How do you grip a surface made largely of greasy helical side chains, with charged ones scattered among them? A binder has to cover the hydrocarbon closely without stranding a polar group away from water. That is the problem posed by this site on a BetI-type transcriptional repressor C-terminal domain-containing protein from a Pseudonocardiales bacterium. Every structure and binding outcome here is a computer prediction, and none has been measured.

The target sequence: MGARRRHAVAREAAFLDGLVDAQLEFIRQLPMHRREELAEALAVLVMLAQDHRYRAQGWISRRELRHRIGRALAGLDALLGVPGTAAAVLPQR

The starting design, a 93-residue minibinder: SRREEGVELVRRLLRGEPDPEVEAVLDAIFAAPADAPLSSPSGRDLYRIYRLVWSRVFYDLLEVAGRSPDPARALERIRRGYVRSARRFAALL

Computed backbone of the complex, before any changes:
């Protein structure tokens, strides 16, 4: 894997870590059951960031990373898209 | 529309006219982009993940902000966190 592509994958990992960090300061303000739901979602993001690092190290293929991203998106949709107030605020998706 | 619903919720929490900066955040979170950046398949999925997470977290935080003794202060903290996160996402483009 070339240096340019390795840097792009590393930036994607950093983006996911940053997304997690951005939520941590807000999660503590939520009721316990909401914190637990969000903690599960954040764990998915942490694992996905690690999957990007695996790709950067050559441990998994580009196809495998793409598969894991797709699975993570589906899992997050199930965790965060549960009917209720969250579904009502999501734009057309 | 979902944007109108979100704006009305914020207006009720602040008991006044919506702040232009708050409206910009609501537009970024609630509006469905007609032409999302489509740089790559992984980029599209990461954008969907970003939107899903922030939509859920922002909605949950609005609920908490409504019970805050200073809702405007709470919303400003949310706005700053979103701006930082949006800057990290923009670095992928």
């Amino acid at each position: 894997m070339g240096a340019r592509r390795r840097h792009a994958v590393a930036r994607e990992a950093a983006f996911l870590d940053g997304l997690v960090d951005a939520q941590l300061e807000f999660i503590r303000q939520l009721p316990m059951h909401r914190r637990e739901e969000l903690a599960e979602a954040l764990a998915v993001l942490v694992m996905l960031a690690q999957d990007h690092r695996y790709r950067a190290q050559g441990w998994i293929s580009r196809r495998e990373l793409r598969h894991r991203i797709g699975r993570a998106l589906a899992g997050l949709d199930a965790l965060l898209g549960v009917p209720g107030t969250a579904a009502a605020v999501l734009p057309q998706r | 529309s979902r944007r109108e619903e979100g704006v009305e919720l914020v207006r009720r929490l602040l008991r006044g006219e919506p702040d232009p900066e708050v409206e910009a955040v609501l537009d970024a979170i609630f509006a469905a982009p007609a032409d999302a950046p489509l740089s790559s398949p992984s980029g599209r999925d990461l954008y969907r993940i970003y939107r899903l997470v922030w939509s859920r977290v922002f909605y949950d935080l609005l609920e908490v902000a409504g019970r805050s003794p200073d809702p405007a202060r709470a919303l400003e903290r949310i706005r700053r966190g979103y701006v930082r996160s949006a800057r990290r996402f923009a670095a992928l483009l």

The binder lays its third helix across the site, with its fourth alongside. Each mutant is compared with its parent, the best design up to that point. Mutations are always in the binder.

The first mutant has lysine in place of Val53, which rests against the target's Leu19 and Gln23. Predicted binding is much weaker. No reliable bound arrangement emerges, probably because a long, charged side chain is costly to bury where a small hydrophobic one sat.

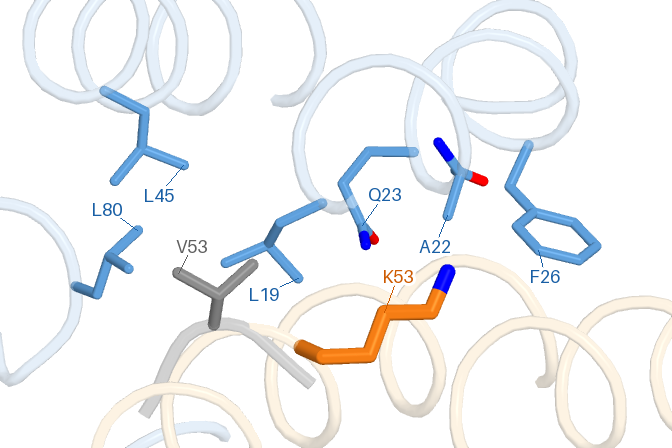
Lysine (orange) in place of Val53 (gray), overlaid on the parent's pose, with target residues including Leu19 and Gln23 in blue. The close-ups each come from a single predicted structure, whose polar contacts are dashed; only those that persist from model to model count as bonds in the text.

Next come methionine in place of Phe30, which touches target Val89, and isoleucine in place of Tyr50, which meets target Phe15 and Leu19. This is a far poorer predicted binder, and its position on the target is uncertain. Losing either aromatic ring could loosen the packing, but the effects cannot be separated.

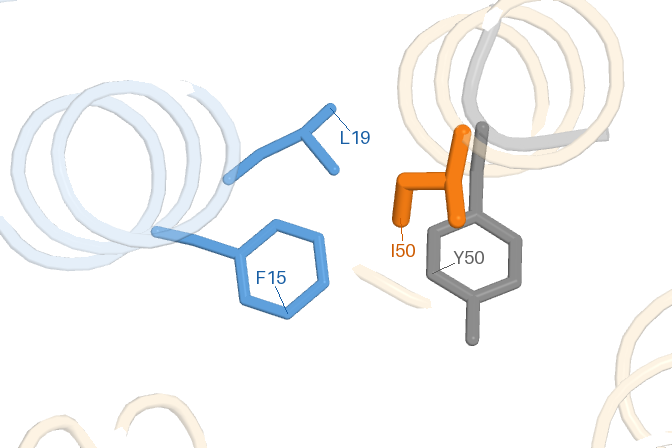
Isoleucine in place of Tyr50, beside target Phe15 and Leu19.

Methionine in place of Glu5 changes a first-helix residue with no lasting target contact. The predicted effect is negative. Methionine makes no steady contact either, so the interface offers no explanation.

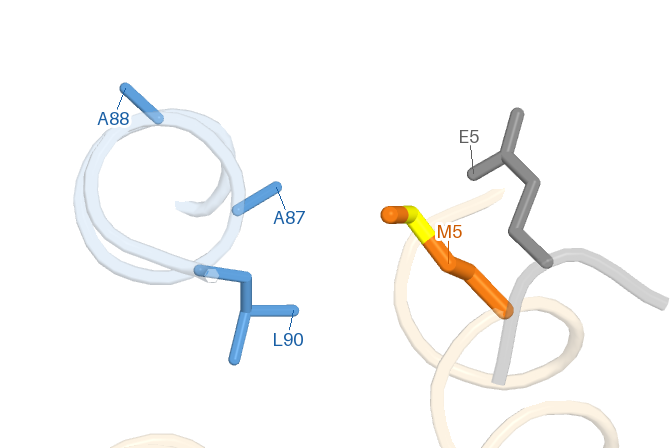
Methionine in place of Glu5, with target Ala87, Ala88 and Leu90.

Another mutant pairs asparagine in place of Ser55, which lies against target Leu90, with lysine in place of Val57, which contacts target Gln23 and Leu38. Predicted affinity is much lower, with no dependable model of the complex. Burying the lysine is a plausible cause, though asparagine may contribute.

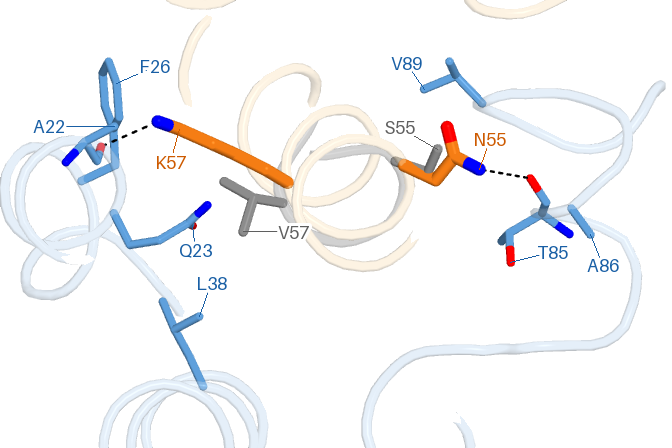
Lysine in place of Val57 and asparagine in place of Ser55, with target residues including Gln23, Leu38 and Val89.

Histidine in place of Val57 alters that same contact with target Gln23 and Leu38, this time alone. The predicted effect is strongly negative, and the binder cannot be placed with confidence. A polar ring may fit badly in the space valine fills.

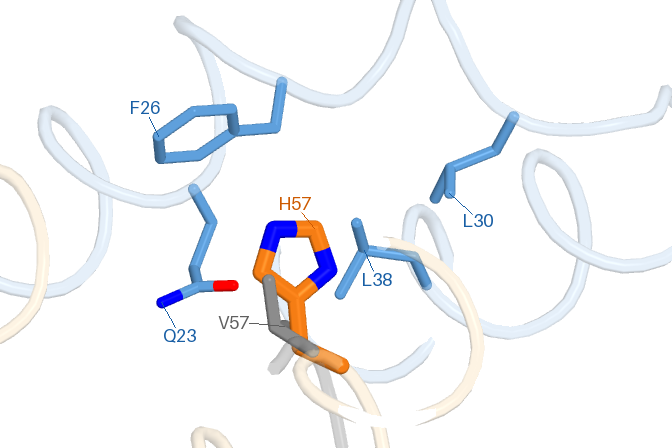
Histidine in place of Val57, among target Gln23, Phe26, Leu30 and Leu38.

Arginine in place of Ile29, which has no steady target partner, comes with phenylalanine in place of Leu52, which touches target Leu76, Asp77 and Leu80. Predicted binding is far weaker, leaving no trustworthy complex to inspect. Arginine might disturb the binder's own fold, or the ring might crowd the target.

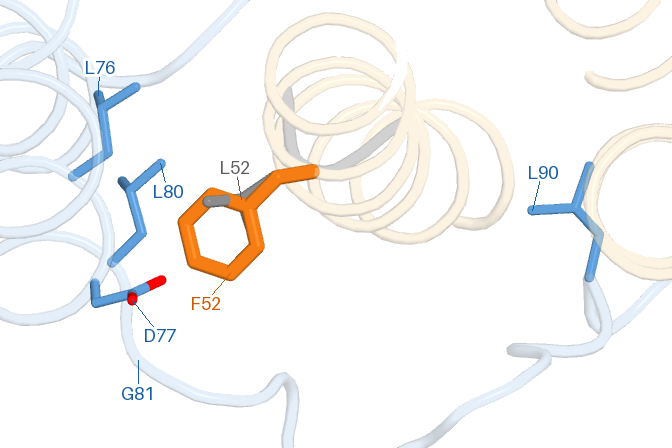
Phenylalanine in place of Leu52, near target Leu76, Asp77 and Leu80.

Tryptophan in place of Val57 offers target Gln23 and Leu38 a large, mostly hydrophobic partner. It gives a much poorer predicted binder, again without a reliable placement. Lysine, histidine and tryptophan differ chemically but are all larger than valine, which suggests that room here is limited.

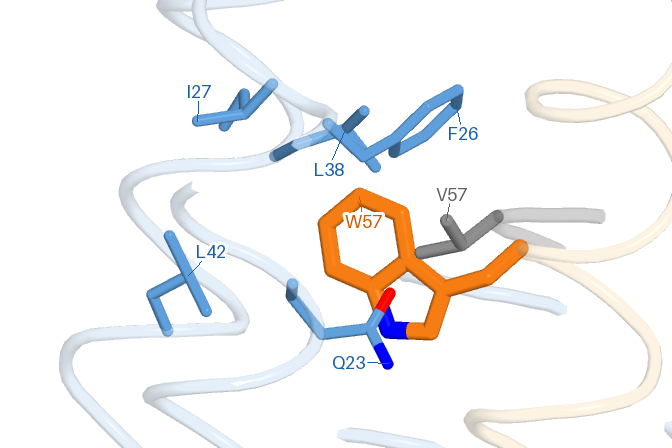
Tryptophan in place of Val57, with target Gln23, Phe26, Ile27, Leu38 and Leu42.

With the starting design still the parent, leucine goes in place of Ile49, which contacts target Leu73 and Leu76, and proline in place of Tyr59, which grazes target Thr85 and Ala86. The modelled interface deteriorates severely and becomes ill defined. Proline lacks the backbone hydrogen that a helix uses for bonding, making it the likelier culprit, although neither mutation is tested alone.

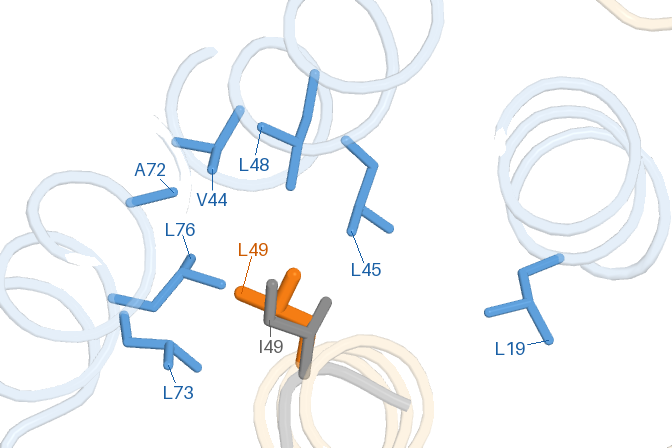
Leucine in place of Ile49, with target residues including Ala72, Leu73 and Leu76.

In the fourth helix, asparagine in place of Phe89 removes a ring that leans on target Phe15. Predicted binding is much stronger, and this mutant becomes the parent. Asparagine still touches target Phe15, hydrogen bonds to its backbone and reaches target Leu19, while binder Tyr82 settles against target Phe26. The smaller side chain probably lets the helix sit more snugly, with the backbone supplying a partner for its polar amide.

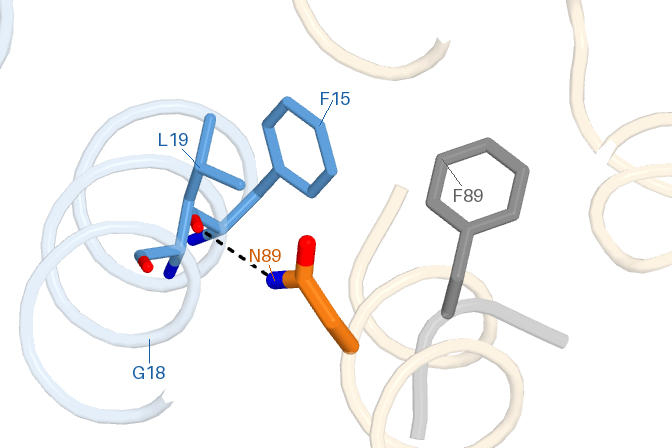
Asparagine in place of Phe89, with the earlier binder overlaid on the new pose beside target Phe15, Gly18 and Leu19.

Phenylalanine in place of Trp54 shrinks a side chain that spans target Leu19, Ala22 and Phe26. Predicted affinity is far lower. Of those partners only Leu19 remains, and binder Val64 leaves target Leu30. Binder Val53 and Val57 pick up contacts, but these apparently cannot replace tryptophan's broad face.

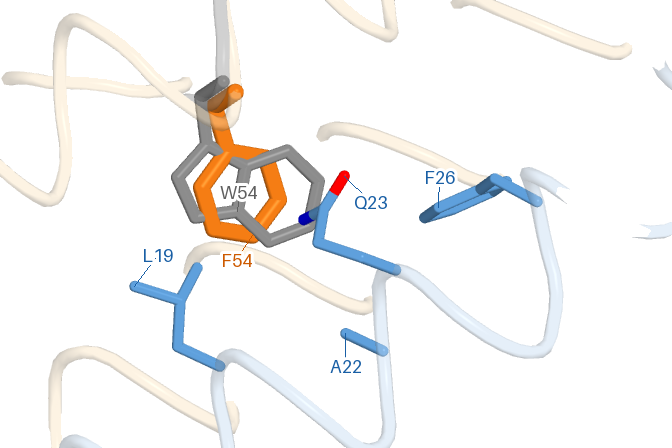
Phenylalanine in place of Trp54, facing target Leu19, Ala22, Gln23 and Phe26.

Two neighbours now change together: alanine in place of Gly81, which only brushes target Phe26, and methionine in place of Tyr82, which rests on that ring. The modelled interface improves, and both mutations are carried forward. Each new residue packs against Phe26. Binder Leu93 gains a backbone hydrogen bond to target Arg11 and contact with target Glu12, while binder Val64 loses target Leu30. Alanine may steady the helix and flexible methionine may mould to the ring, but the credit belongs to the pair.

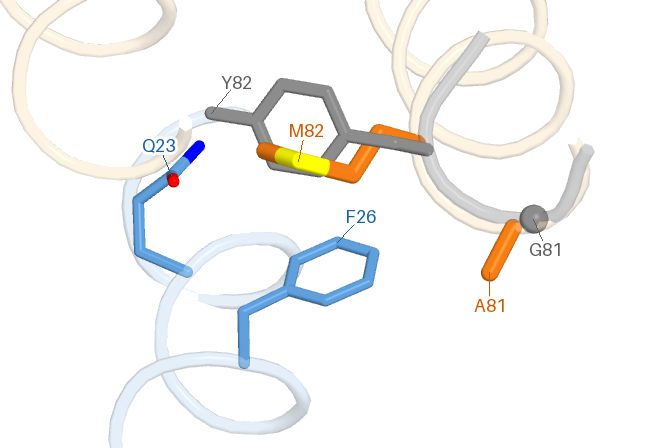
Methionine in place of Tyr82 and alanine in place of Gly81, beside target Gln23 and Phe26.

The next mutant has proline in place of Ser42, which skims target Arg66 and Ile69, and isoleucine in place of Met82, a partner of target Phe26. The predicted effect is large and negative, and no convincing complex forms. Proline could distort the backbone, or branched isoleucine could fit the ring less well.

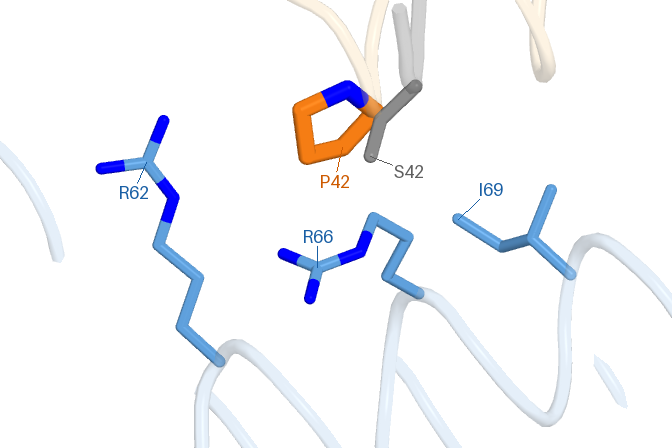
Proline in place of Ser42, near target Arg62, Arg66 and Ile69.

Aspartate in place of Arg51 reverses a charge that has no steady target contact in this parent. Predicted binding is much weaker. Aspartate just grazes target Leu90, and the binder shifts, gaining contacts with target Phe15 and Leu90 but losing the salt bridge from its Glu63 to target Arg34, along with packing at target Gln29 and Leu30. The effect seems indirect, and local contacts do not explain the shift.

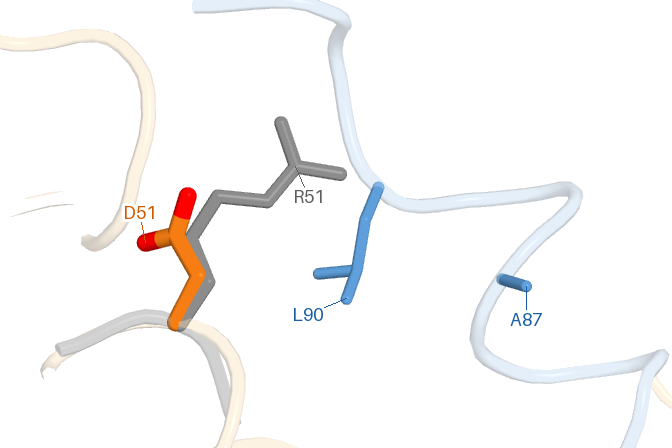
Aspartate in place of Arg51, with target Ala87 and Leu90.

Alanine in place of Leu93 trims the binder's terminal residue, which touches target Glu12 and Phe15 and bonds through its backbone to target Arg11. The modelled interface deteriorates sharply. Alanine scarcely reaches Arg11, binder Asn89 loses its hydrogen bond, and packing at target Phe26 and Gln29 thins, although binder Ser42 gains a bond to target Glu12. Leucine likely anchors this end of the binder.

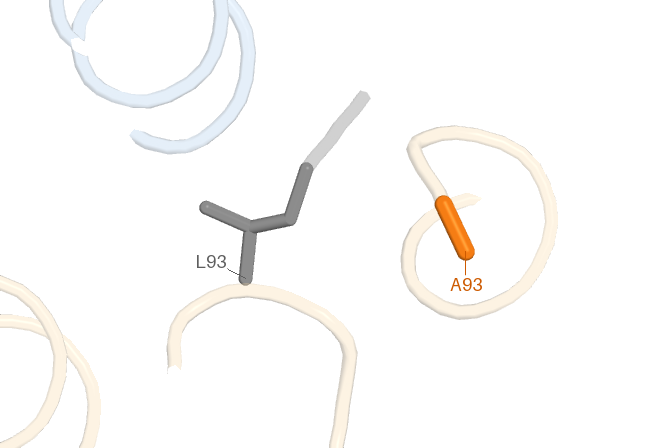
Alanine in place of Leu93, with the parent overlaid on the mutant's pose.

Histidine in place of Asn89 swaps out the amide that bonds to the backbone of target Phe15 and sits against that residue and Leu19. Predicted affinity is lower. Yet histidine hydrogen bonds to both their backbones and also touches target Gly18, while binder Leu93 loses target Glu12. Since asparagine outranks both histidine and phenylalanine, compactness may matter more here than extra bonds.

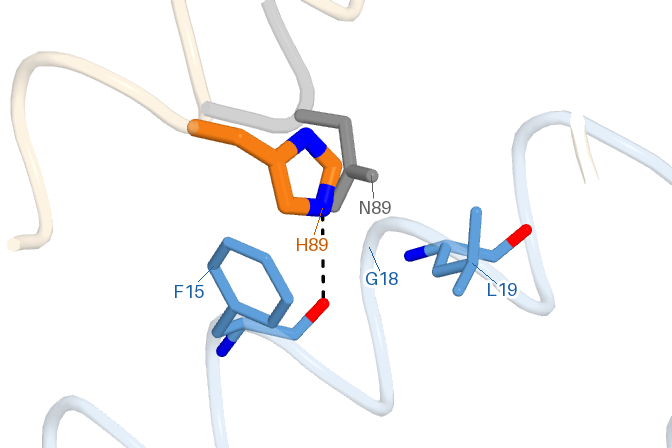
Histidine in place of Asn89, against target Phe15, Gly18 and Leu19.

Tyrosine in place of Asp45, which lies on target Ile69 and Leu73, is combined with histidine in place of Leu93, the partner of target Arg11, Glu12 and Phe15. The result is a poorer predicted binder. Tyrosine keeps the old contacts and hydrogen bonds to target His52, while histidine touches only target Ala14 and Phe15. The binder shifts, gaining packing at target Phe15 and Leu16 as its Arg48 and Leu52 let go of target Leu73, Leu76 and Asp77. Either mutation could drive this apparently unfavorable trade.

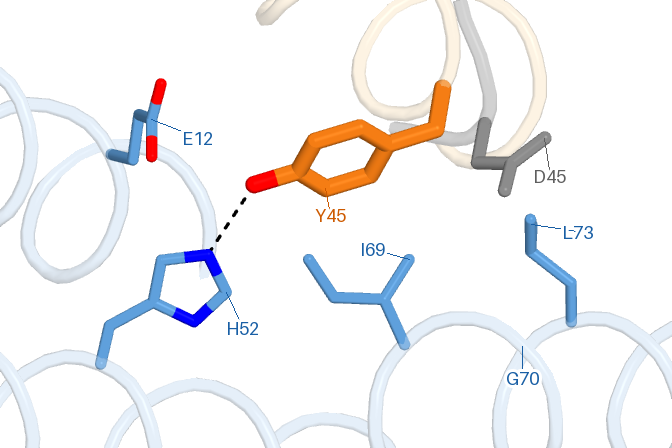
Tyrosine in place of Asp45, with target residues including His52, Ile69 and Leu73.

Leucine in place of Pro37 changes a second-helix residue with no regular target partner. Predicted binding is stronger, and the mutation is kept. Leucine reaches target Phe15, probably covering more of its hydrophobic ring.

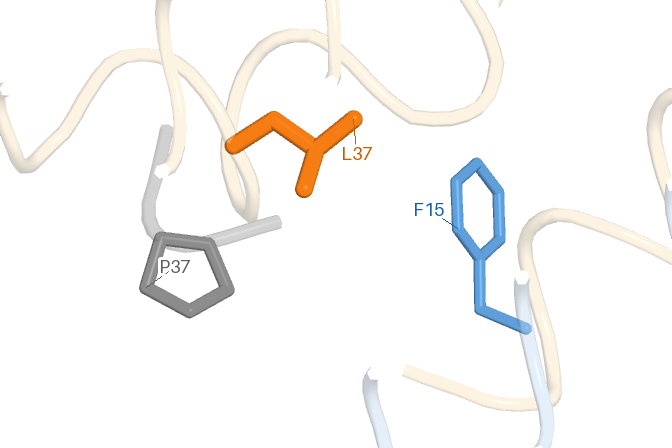
Leucine in place of Pro37, beside target Phe15.

This mutant is the best design overall and a far better predicted binder than the start. It carries leucine in place of Pro37, alanine in place of Gly81, methionine in place of Tyr82 and asparagine in place of Phe89.

Its sequence: SRREEGVELVRRLLRGEPDPEVEAVLDAIFAAPADALLSSPSGRDLYRIYRLVWSRVFYDLLEVAGRSPDPARALERIRRAMVRSARRNAALL

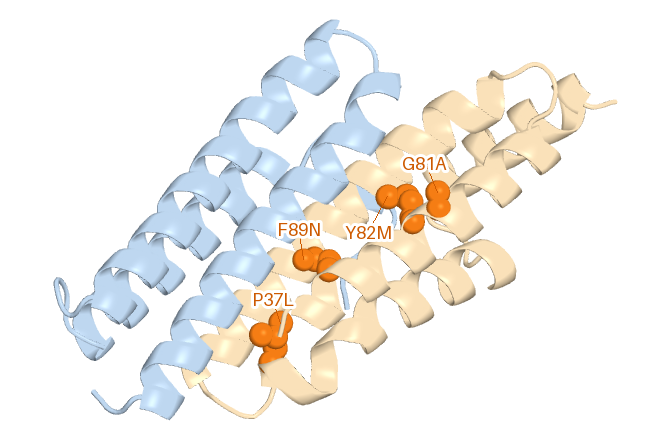
The final complex, with the target pale blue, the binder pale orange and side chains that differ from the start as orange spheres.

The predictions favor a closely fitted third helix, with compact hydrophobic valines at binder positions 53 and 57 and a broad tryptophan at 54. In the final model, binder Leu46, Ile49, Tyr50 and Leu52 extend that surface, and salt bridges join binder Arg56 to target Glu37 and binder Asp60 and Glu63 to target Arg34, though none of these is tested alone.

They also favor covering the site's phenylalanines. Target Phe26 suits the pairing of alanine at binder position 81 with methionine at 82. Target Phe15 suits leucines at binder positions 37 and 93, with a small hydrogen-bonding side chain at 89. The things to avoid in the binder are a buried charge at 53, extra bulk at 57, rings at 89, smaller side chains at 54 or 93, aspartate at 51 and, more tentatively, proline in the third helix.